# Binding a Greasy, Positively Charged Helical Surface on a Sigma-70 Family Protein

The target is an RNA polymerase sigma factor of the sigma-70 family, or possibly one domain of it. Proteins of this family direct bacterial RNA polymerase to promoters.

The site poses a mixed chemical problem. Most of it is built from helices, and its surface alternates between two characters. Methionine, leucine, phenylalanine and tyrosine side chains offer hydrophobic ground, which rewards a binder that covers it and keeps water out. Around and between them stand arginines and lysines, which call for negative charge, and a few acidic residues, which do not. A binder therefore has to place greasy and charged groups side by side, each against the right neighbour.

Target sequence: MKAESNEQALLKGLANNDTKAIDTIYKDNFGMIQAFILNNNGTYDDARDVFQEAMITLYEKAKSESFVLTCQIKTYIYSVCRRLWLKRLQQAGRYVLQSEAVDDLVPVEEDMDIHERRNAEFSIMERALNSLGEPCKSILEAYYLKKQDMNEIAASFGYTNADNAKNQKYKCLMRLKKLFFAQYNIGD

The binder is a small protein of 65 residues, with a loop at its start followed by three helices.

Starting binder sequence: MKITKKDFKRGLGFFEYFEIVDEFFEDDDEKEQIYLKLLEAMLKKDPEKVVKIAIKYIEKKLKEK

Predicted starting complex, target first:
């Protein structure tokens, strides 16, 4: 969160089609994506195509009032590009499940970004939980964070018994899953 | 691309685990249960548990290939 003042300005510029912001994001991030794609059976044109699609995805997210980027733009772009490229390799029949691998399917210097990506993913989960609203938010917090049992939850939320509370928690989890995956356009 | 045990511990974000489940598991009920286990670990804010679940289910599936 503390490193986002310049990042927020770039996102705002992107959302407003500011050419300077777009060029800055491109210049700052394309080299990383080009290296990733070229090292993973792609061409320069593939890298441009994948990067452009990630930029469009970020643009659409940045225009949404509910979107808050809690990681660096670099981390977001890498995650989207990697997902897109792996999907394209699978569709082209060039992605195989083998133990022999190019272990370095990550760009140089980007392995340390895993902690930032994971922190961003936790923040997205928190946003999804807040968007879920009551009573679901409180039920899930009571069970998973406060470690209350289902009898306590049933009493606190006015459910008939623990089994009824379990069913309500499950429904809350399913709704949370939909909200969480909508943030990343993940499958189905 | 190949996904190794090292990748699970060092190189993958948590959303990549969800993508792998989506790509390599065919049974919708099995996918749903794995998704829920990963999601529950994230709700607990327990990154080590997310990785442990990923190793348990996804690494096993990848070895079957």
């Amino acid at each position: 969160m503390k490193a986002e003042s310049n990042e927020q300005a770039l996102l705002k510029g992107l959302a407003n089609n500011d050419t300077k912001a777009i060029d800055t994001i491109y210049k700052d991030n394309f080299g990383m994506i080009q290296a990733f794609i070229l090292n993973n059976n792609g061409t320069y044109d593939d890298a441009r195509d994948v990067f452009q699609e990630a930029m469009i995805t970020l643009y659409e997210k940045a225009k949404s009032e509910s979107f808050v980027l809690t990681c660096q733009i670099k981390t977001y772009i890498y995650s989207v590009c990697r997902r897109l490229w792996l999907k394209r390799l699978q569709q082209a029949g060039r992605y195989v499940l083998q133990s022999e691998a190019v272990d370095d399917l990550v760009p140089v210097e980007e392995d340390m970004d895993i902690h930032e990506r994971r922190n961003a993913e936790f923040s997205i989960m928190e946003r999804a939980l807040n968007s879920l609203g009551e009573p679901c938010k409180s039920i899930l917090e009571a069970y998973y964070l406060k470690k209350q049992d289902m009898n306590e939850i049933a009493a606190s939320f006015g459910y008939t018994n623990a089994d009824n509370a379990k069913n309500q928690k499950y429904k809350c989890l399913m709704r949370l899953k939909k909200l969480f995956f909508a943030q990343y356009n993940i499958g189905d | 691309m190949k996904i190794t045990k090292k990748d699970f511990k060092r190189g993958l974000g948590f959303f990549e685990y969800f993508e792998i489940v989506d790509e390599f598991f065919e049974d919708d009920d099995e996918k749903e249960q794995i998704y829920l286990k990963l999601l529950e670990a994230m709700l607990k804010k327990d990154p080590e548990k997310v990785v442990k679940i990923a190793i348990k289910y996804i690494e096993k599936k990848l070895k079957e290939k």

Everything said here about structure or binding comes from a computer model; none of it has been measured in a laboratory.

Mutations are tried on the working design, meaning the best version so far. A variant predicted to improve on it replaces it; otherwise its mutations are dropped.

## The middle of helix 2 and the start of helix 1

The first variant combines L12V, in the loop before helix 1, with L43F, in helix 2. Together they are expected to hurt binding. In the starting design, the backbone of binder Leu12 hydrogen-bonds to target Arg118, while Leu43 sits among target Met125, Tyr144 and Leu176. The model finds no reliable placement for either new side chain. Phenylalanine's extra bulk may be hard to fit at position 43, but the two mutations are not separated. The working design is unchanged.

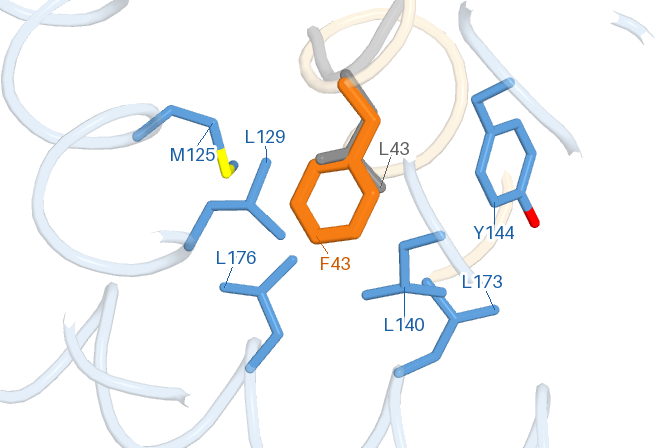
Binder mutation L43F near target Met125, Leu129, Leu140, Tyr144, Leu173 and Leu176, with the old side chain in gray, the new one in orange and the target's residues in blue. These views use one predicted model apiece and draw its polar contacts as dashes; a bond that most other predictions lack is treated as absent in the text.

Next come F15M in helix 1 with E32D and L39D in helix 2. Predicted affinity falls, and all three are dropped. Before the change, Phe15 lies against target Glu121, Phe180, Tyr184 and Ile186, Glu32 forms a salt bridge with Lys177, and Leu39 covers Met125, Lys177 and Phe180. None of the replacements is placed with confidence. A likely contributor is L39D, which puts a negative charge on largely hydrophobic ground, though the shares of the other two remain unknown.

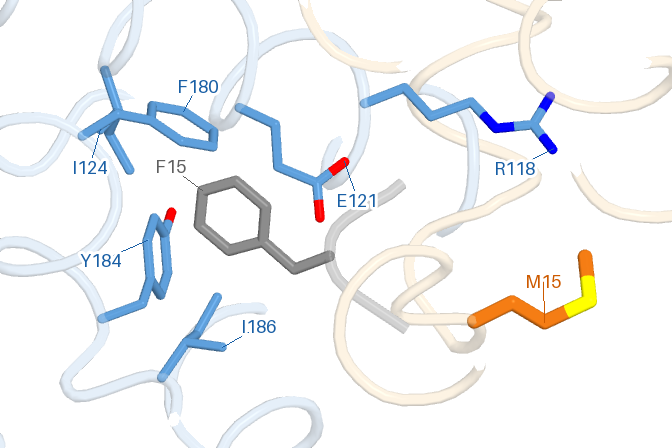
Binder mutation F15M near target Arg118, Glu121, Ile124, Phe180, Tyr184 and Ile186.

The variant with E16D, early in helix 1, and K44E, late in helix 2, is expected to help, and both mutations join the working design. Aspartate at 16 keeps the salt bridge to target Arg117 that glutamate made. Residue 44 rests on target Tyr144 before and after, although its charge is reversed. The binder shifts slightly, and its Lys45 now reaches Leu145. With the direct contacts so well preserved, they do not explain the gain, nor show which mutation matters more.

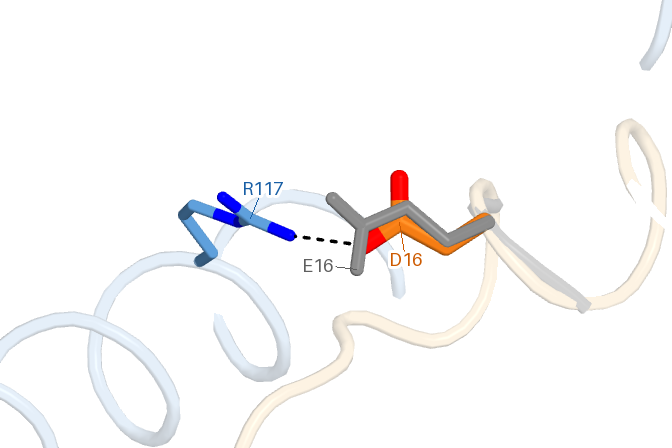
Binder mutation E16D near target Arg117.

L39Q is tested alone, so its effect can be read directly: predicted affinity falls steeply. The leucine it replaces, midway along helix 2, covers target Met125, Lys177 and Phe180. The glutamine has no dependable position in the model. The probable reason is polarity, since an amide pressed against methionine and phenylalanine gives up water and gets little in return. Leu39 stays.

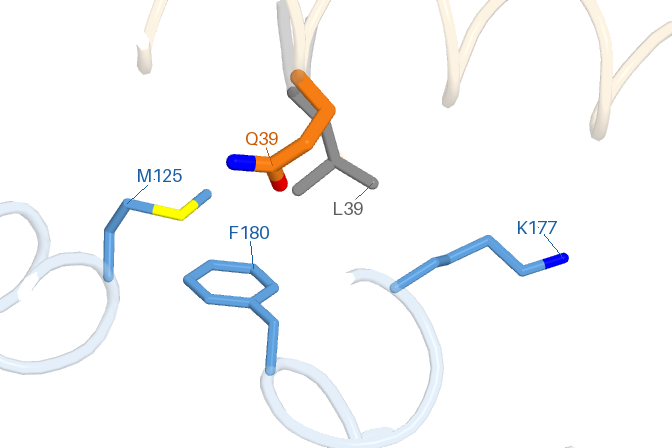
Binder mutation L39Q near target Met125, Lys177 and Phe180.

## The loop leading into helix 1

G13T and F15I change two nearby positions where the loop runs into helix 1. The pair is expected to help, and both are carried forward. Gly13, with no side chain, makes only slight contact with the target. Thr13 rests on target Arg117 and Glu121 and adds a hydrogen bond to Glu121. Ile15 keeps what Phe15 had: the backbone hydrogen bond to Glu121 and contact with Glu121, Phe180 and Tyr184. The new contacts at 13 offer a plausible explanation, but the two mutations were never tested apart.

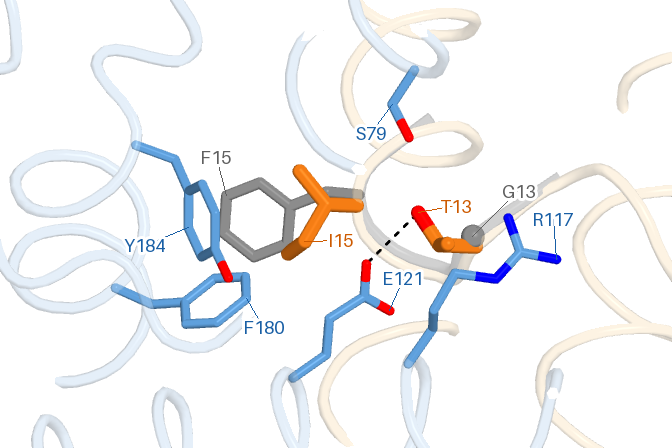
Binder mutations G13T and F15I near target Ser79, Arg117, Glu121, Phe180 and Tyr184.

Now consider F8I and L12D, both in the same loop. The combination is expected to hurt, despite an apparent electrostatic success. Residue 8 has no lasting contact with the target in either form. Leu12 grazes target Arg82, Ile114 and Arg118, whereas Asp12 forms a salt bridge with Arg83. Other contacts appear as the binder shifts, including a salt bridge between binder Glu23 and target Arg82. Perhaps the new ion pair does not repay the loss of a hydrophobic side chain at 12. The working design keeps Phe8 and Leu12.

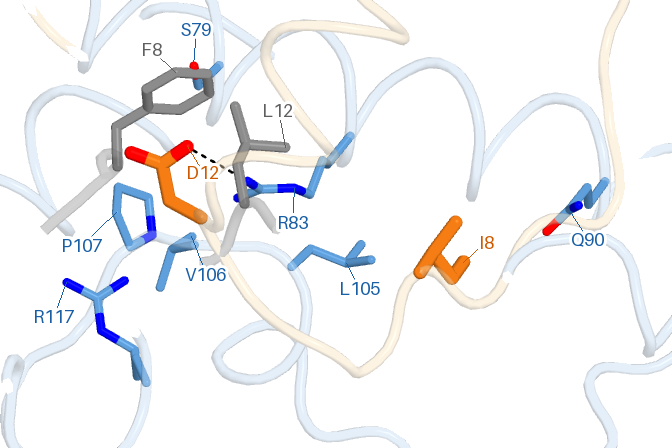
Binder mutations F8I and L12D near target Ser79, Arg83, Gln90, Leu105, Val106, Pro107 and Arg117.

F8W, L39Y and E44I are made together, and predicted affinity drops sharply. Trp8 does gain a contact with target Val80. Tyr39, however, touches Met125 and Leu173 in place of the Met125, Lys177 and Phe180 covered by leucine, and Ile44 loses the contact that Glu44 had with Tyr144. The binder also adopts a different pose. Tyrosine's greater size and its hydroxyl group may suit position 39 poorly, but three simultaneous changes prevent a firm assignment. None is kept.

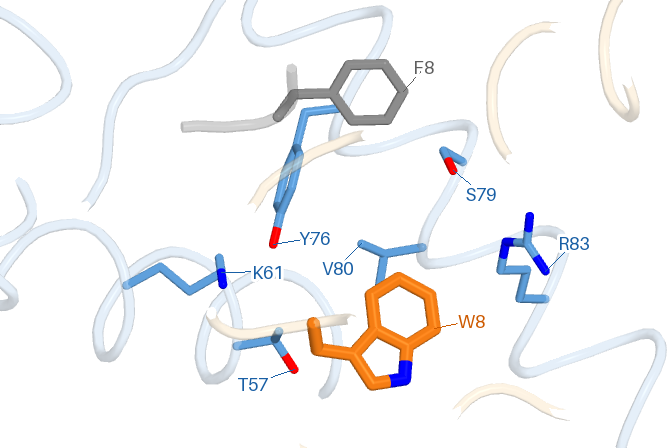
Binder mutation F8W near target Thr57, Lys61, Tyr76, Ser79, Val80 and Arg83.

D16A, in helix 1, is paired with K65Y at the very end of the chain, and the result is a large predicted loss. In the current working design Asp16 forms its salt bridge with target Arg82, while Lys65 has no steady contact. Neither new side chain is confidently placed. Alanine carries no charge and cannot form that salt bridge, which makes D16A the likelier source of the damage, though K65Y is not excluded. Asp16 and Lys65 remain.

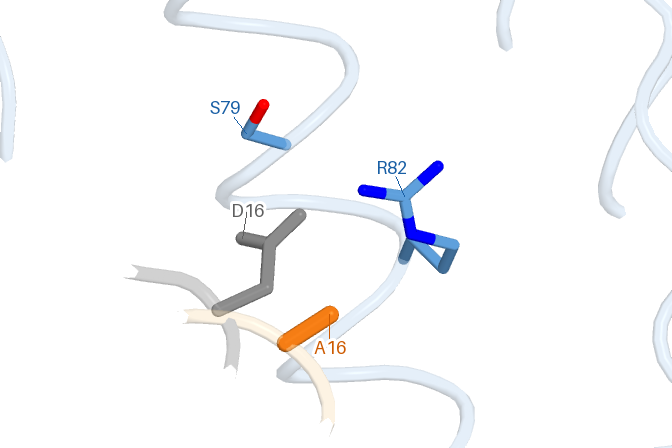
Binder mutation D16A near target Ser79 and Arg82.

L12F stands alone, and it is expected to help. This single mutation enters the working design. Where Leu12 made only light contact with target Arg82, Ile114 and Arg118, Phe12 has a backbone hydrogen bond to Arg118. The shifted pose also brings binder Phe14 against Glu121 and binder Leu36 against Tyr170. A larger hydrophobic side chain may hold this stretch of loop better against the target, and here the benefit belongs to one mutation.

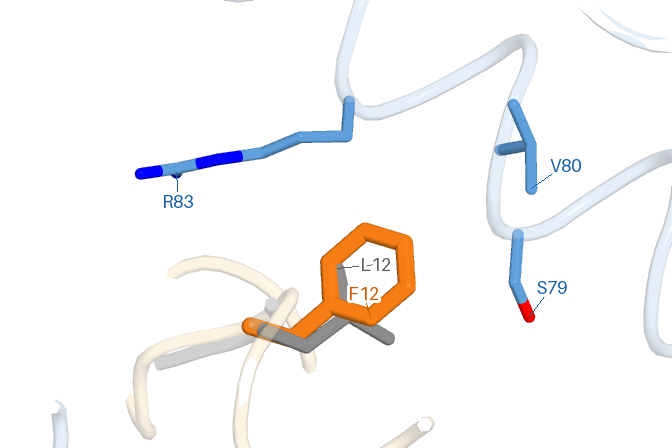
Binder mutation L12F near target Ser79, Val80 and Arg83.

With F12D and T13R, two neighbouring loop residues become charged, one negative and one positive. Predicted affinity falls by a large margin. Asp12 has no steady contact, so the backbone hydrogen bond to target Arg118 is gone. Arg13 touches Glu121 and Tyr184 but loses threonine's contact with Arg117 and its hydrogen bond to Glu121. The whole pose is different. Removing the aromatic group at 12 is one plausible cost, but the pair cannot be untangled. Phe12 and Thr13 are retained.

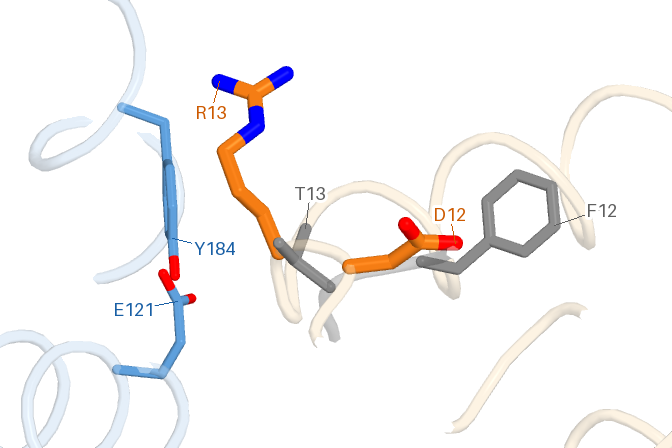
Binder mutations F12D and T13R near target Glu121 and Tyr184.

## The outer face of helix 2

M1L at the start of the chain, Y35H in helix 2 and K63Q in helix 3 form the next variant. Predicted affinity rises, and all three are adopted. Residue 1 has no steady contact before or after, and Gln63 only brushes target Gln72. Tyr35 rests on Lys177 and Phe181; His35 stays on Lys177 and adds a hydrogen bond to it. Elsewhere the exchange is mixed: binder Ile15 gains Phe181 and Leu39 gains Leu176, while Phe18 loses Phe180 and Ile186. The polar contact at 35 may contribute, but the gain belongs to the set.

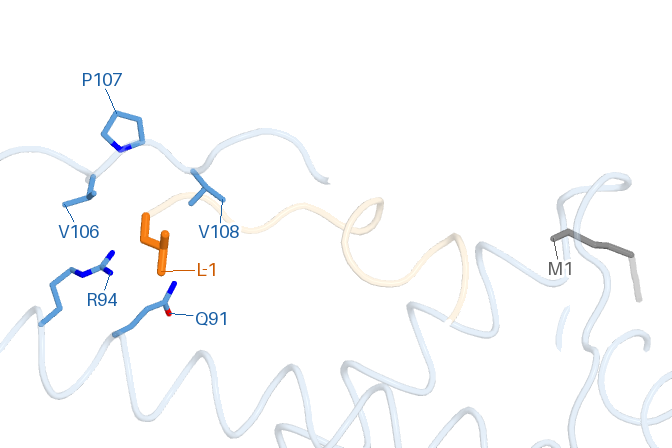
Binder mutation M1L near target Gln91, Arg94, Val106, Pro107 and Val108.

T13V and L36A both alter side chains that touch the target, and the pair is expected to hurt binding badly. Val13 still lies against target Ile114, Arg117 and Glu121, but the hydrogen bond to Glu121 disappears. Ala36 has only faint contact with Tyr170, Leu173 and Met174, which leucine covered well. Binder Glu32 also gives up its salt bridge with Lys177 for a hydrogen bond to Tyr170. The simplest reading is that a polar contact and hydrophobic coverage are lost at once, in unknown proportion. Thr13 and Leu36 stay.

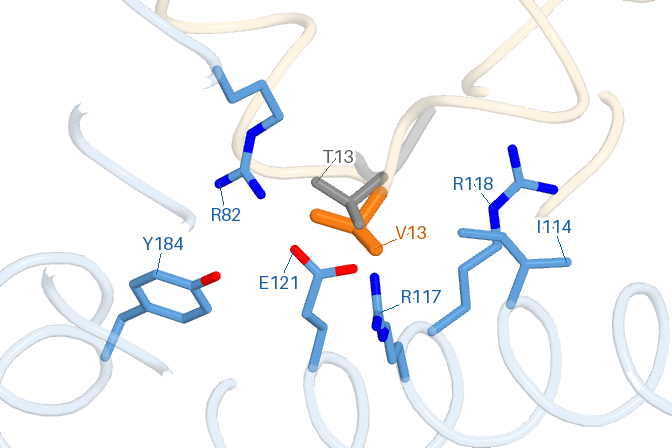
Binder mutation T13V near target Arg82, Ile114, Arg117, Arg118, Glu121 and Tyr184.

## The first turn of helix 1 and the third helix

F14I, at the start of helix 1, is combined with E59Q in helix 3. Together they lower predicted affinity and are set aside. Ile14 keeps the backbone hydrogen bond to target Glu121 and the contacts with Arg118 and Phe122, but no longer lies against Glu121. Gln59 moves from slight contact with Cys71, Gln72 and Thr75 to Leu97. Binder Met42 also loses Glu121. Isoleucine may simply cover less surface than phenylalanine at 14, though E59Q could share the blame.

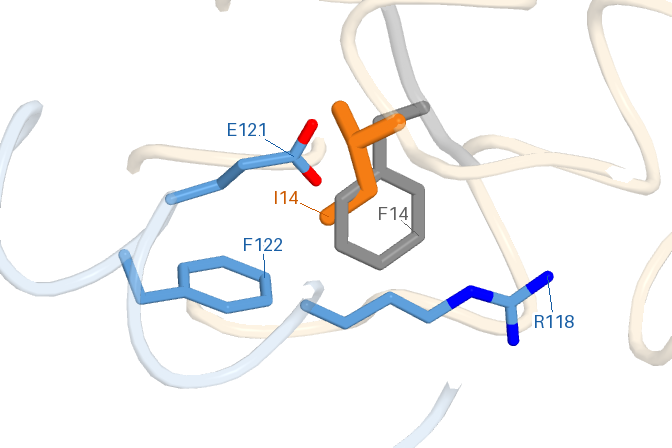
Binder mutation F14I near target Arg118, Glu121 and Phe122.

F12E and E44D come next, and the pair is expected to hurt. Glu12 retains the backbone hydrogen bond to target Arg118 but loses phenylalanine's contact with Ser79. Asp44 exchanges its place on Tyr144 for a salt bridge with Lys147, and binder Leu43 no longer touches Leu129. So a new ion pair accompanies a poorer prediction. Loss of the aromatic group at 12 may outweigh it, but the mutations are not separated. The working design keeps Phe12 and Glu44.

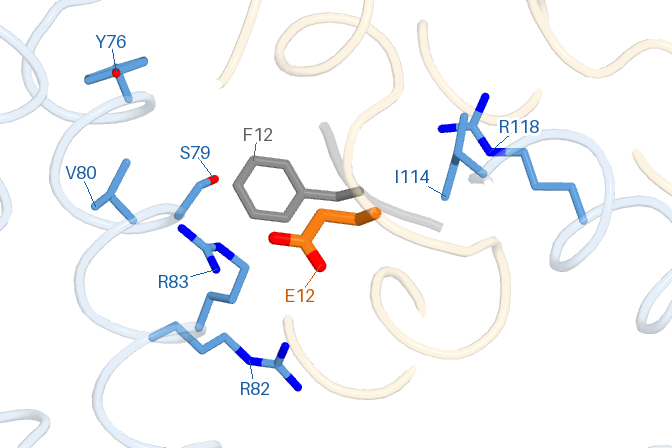
Binder mutation F12E near target Tyr76, Ser79, Val80, Arg82, Arg83, Ile114 and Arg118.

I55R and I58A lie in helix 3, and together they are expected to weaken binding. Residue 55 has no steady contact with the target as isoleucine or arginine, and Ile58 merely grazes Thr75 before alanine removes even that. The shifted binder actually gains a salt bridge from its Glu19 to target Arg83. The interface contacts therefore do not account for the loss. The isoleucines might support the binder's own fold, but that is only a possibility. Both are kept.

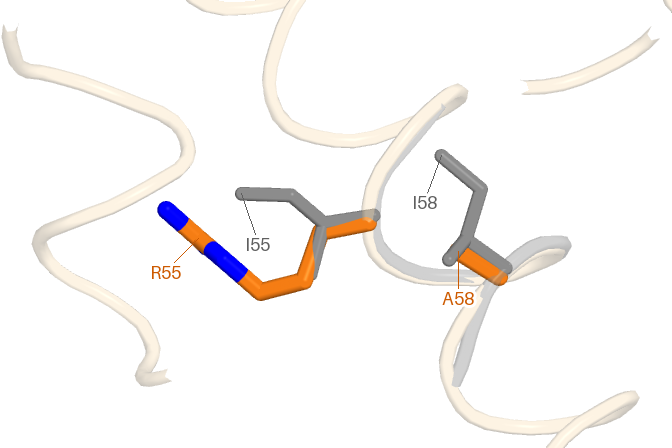
Binder mutations I55R and I58A, with no target residue close enough to be drawn.

## The N-terminal loop

F8Y, a single mutation in the opening loop, leaves predicted affinity about where it was. Neither phenylalanine nor tyrosine has a steady contact with the target, so adding a hydroxyl group there probably has little to act on. With no clear advantage, Phe8 remains in the working design.

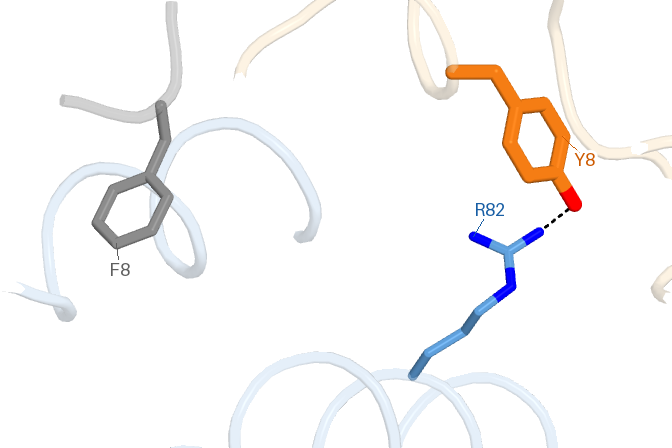
Binder mutation F8Y near target Arg82.

T13I, also made alone, is expected to hurt. Ile13 still touches target Ile114, Arg117 and Glu121, yet the hydrogen bond from residue 13 to Glu121 is lost. As the binder shifts, Ile15 and Met42 also lose contact with Glu121, and Met42 leaves Phe122. Isoleucine is more hydrophobic than threonine but has no hydroxyl group for a hydrogen bond, which probably explains part of the loss. Thr13 is retained.

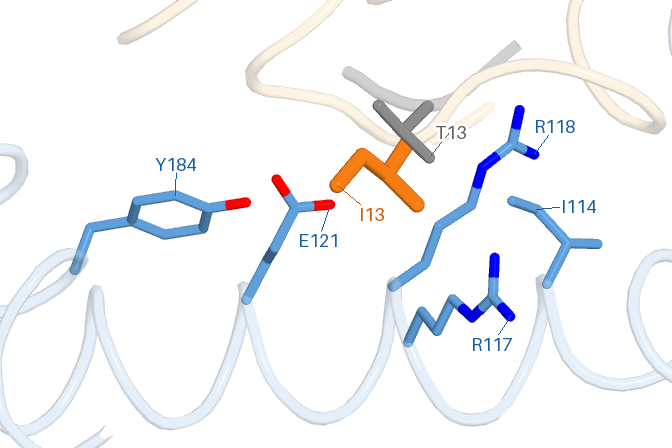
Binder mutation T13I near target Ile114, Arg117, Arg118, Glu121 and Tyr184.

R10Y exchanges a positive charge for an aromatic ring in the same loop, with no meaningful change in predicted affinity. Arg10 only skims target Asp111 and Ile114, and Tyr10 only skims Ile114. A side chain so lightly engaged probably has little influence here. Arg10 stays.

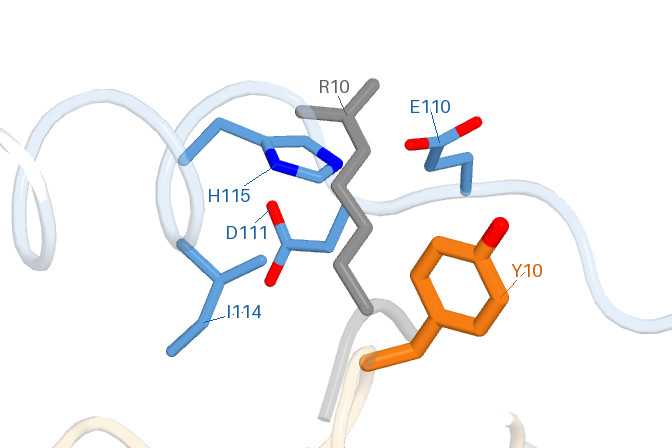
Binder mutation R10Y near target Glu110, Asp111, Ile114 and His115.

## The complete interface

The best design overall is the working design that emerged from M1L, Y35H and K63Q. It also carries E16D, K44E, G13T, F15I and L12F. Its predicted affinity is far better than the starting design's, and the model is confident of its interface.

Best binder sequence: LKITKKDFKRGFTFIDYFEIVDEFFEDDDEKEQIHLKLLEAMLEKDPEKVVKIAIKYIEKKLQEK

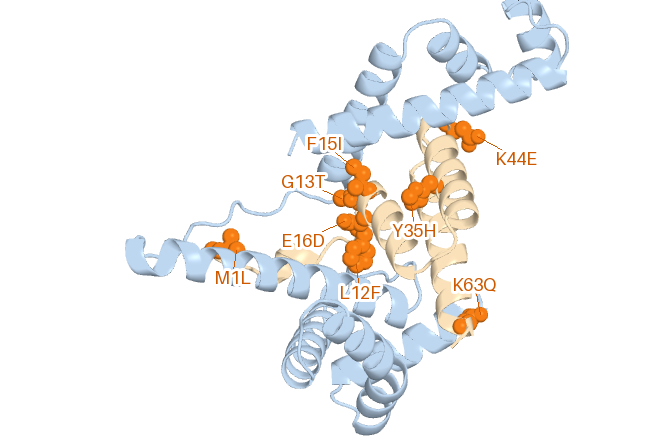
The whole complex, with the target in pale blue, the binder in pale orange and the side chains that differ from the start shown as orange spheres.

## What this target wants from a binder

The predictions favor a hydrophobic stripe along helix 2. Leu39 is its clearest requirement: glutamine alone is very costly there, and variants containing aspartate or tyrosine also do worse. Leu36, Met42 and Leu43 extend the stripe across target Met125, Leu173, Met174, Leu176 and Phe180. Shrinking residue 36 or enlarging residue 43 appears unwise, though each was tested only alongside another mutation.

Where the loop enters helix 1, the needs change from one residue to the next. Position 12 favors phenylalanine, the one clear single-mutation gain; valine, aspartate and glutamate all appear in poorer variants. Position 13 favors threonine, which touches target Arg117 and hydrogen-bonds to Glu121. Isoleucine alone is worse there, and the pairs containing valine or arginine agree. Phenylalanine at 14 and isoleucine at 15 complete this patch, with less certainty because their alternatives were tested in combination.

Negative charge belongs opposite the target's basic residues. Asp16 and Glu19 pair with Arg83 and Arg82, and Glu32 pairs with Lys177, where His35 adds a hydrogen bond. Removing the charge at 16 is probably harmful. Yet a new salt bridge is no guarantee of improvement: variants that gained one through aspartate at 12 or 44 were still predicted to be worse.

Some positions matter less. Tyrosine is tolerated at 8 and at 10, where contact is slight or absent. Little contact does not always mean freedom, however, as the paired changes at 55 and 58 in helix 3 suggest. The overall advice is to keep the helix 2 stripe greasy, keep acids facing the arginines and lysines, keep threonine beside Glu121, and avoid trading hydrophobic coverage for charge.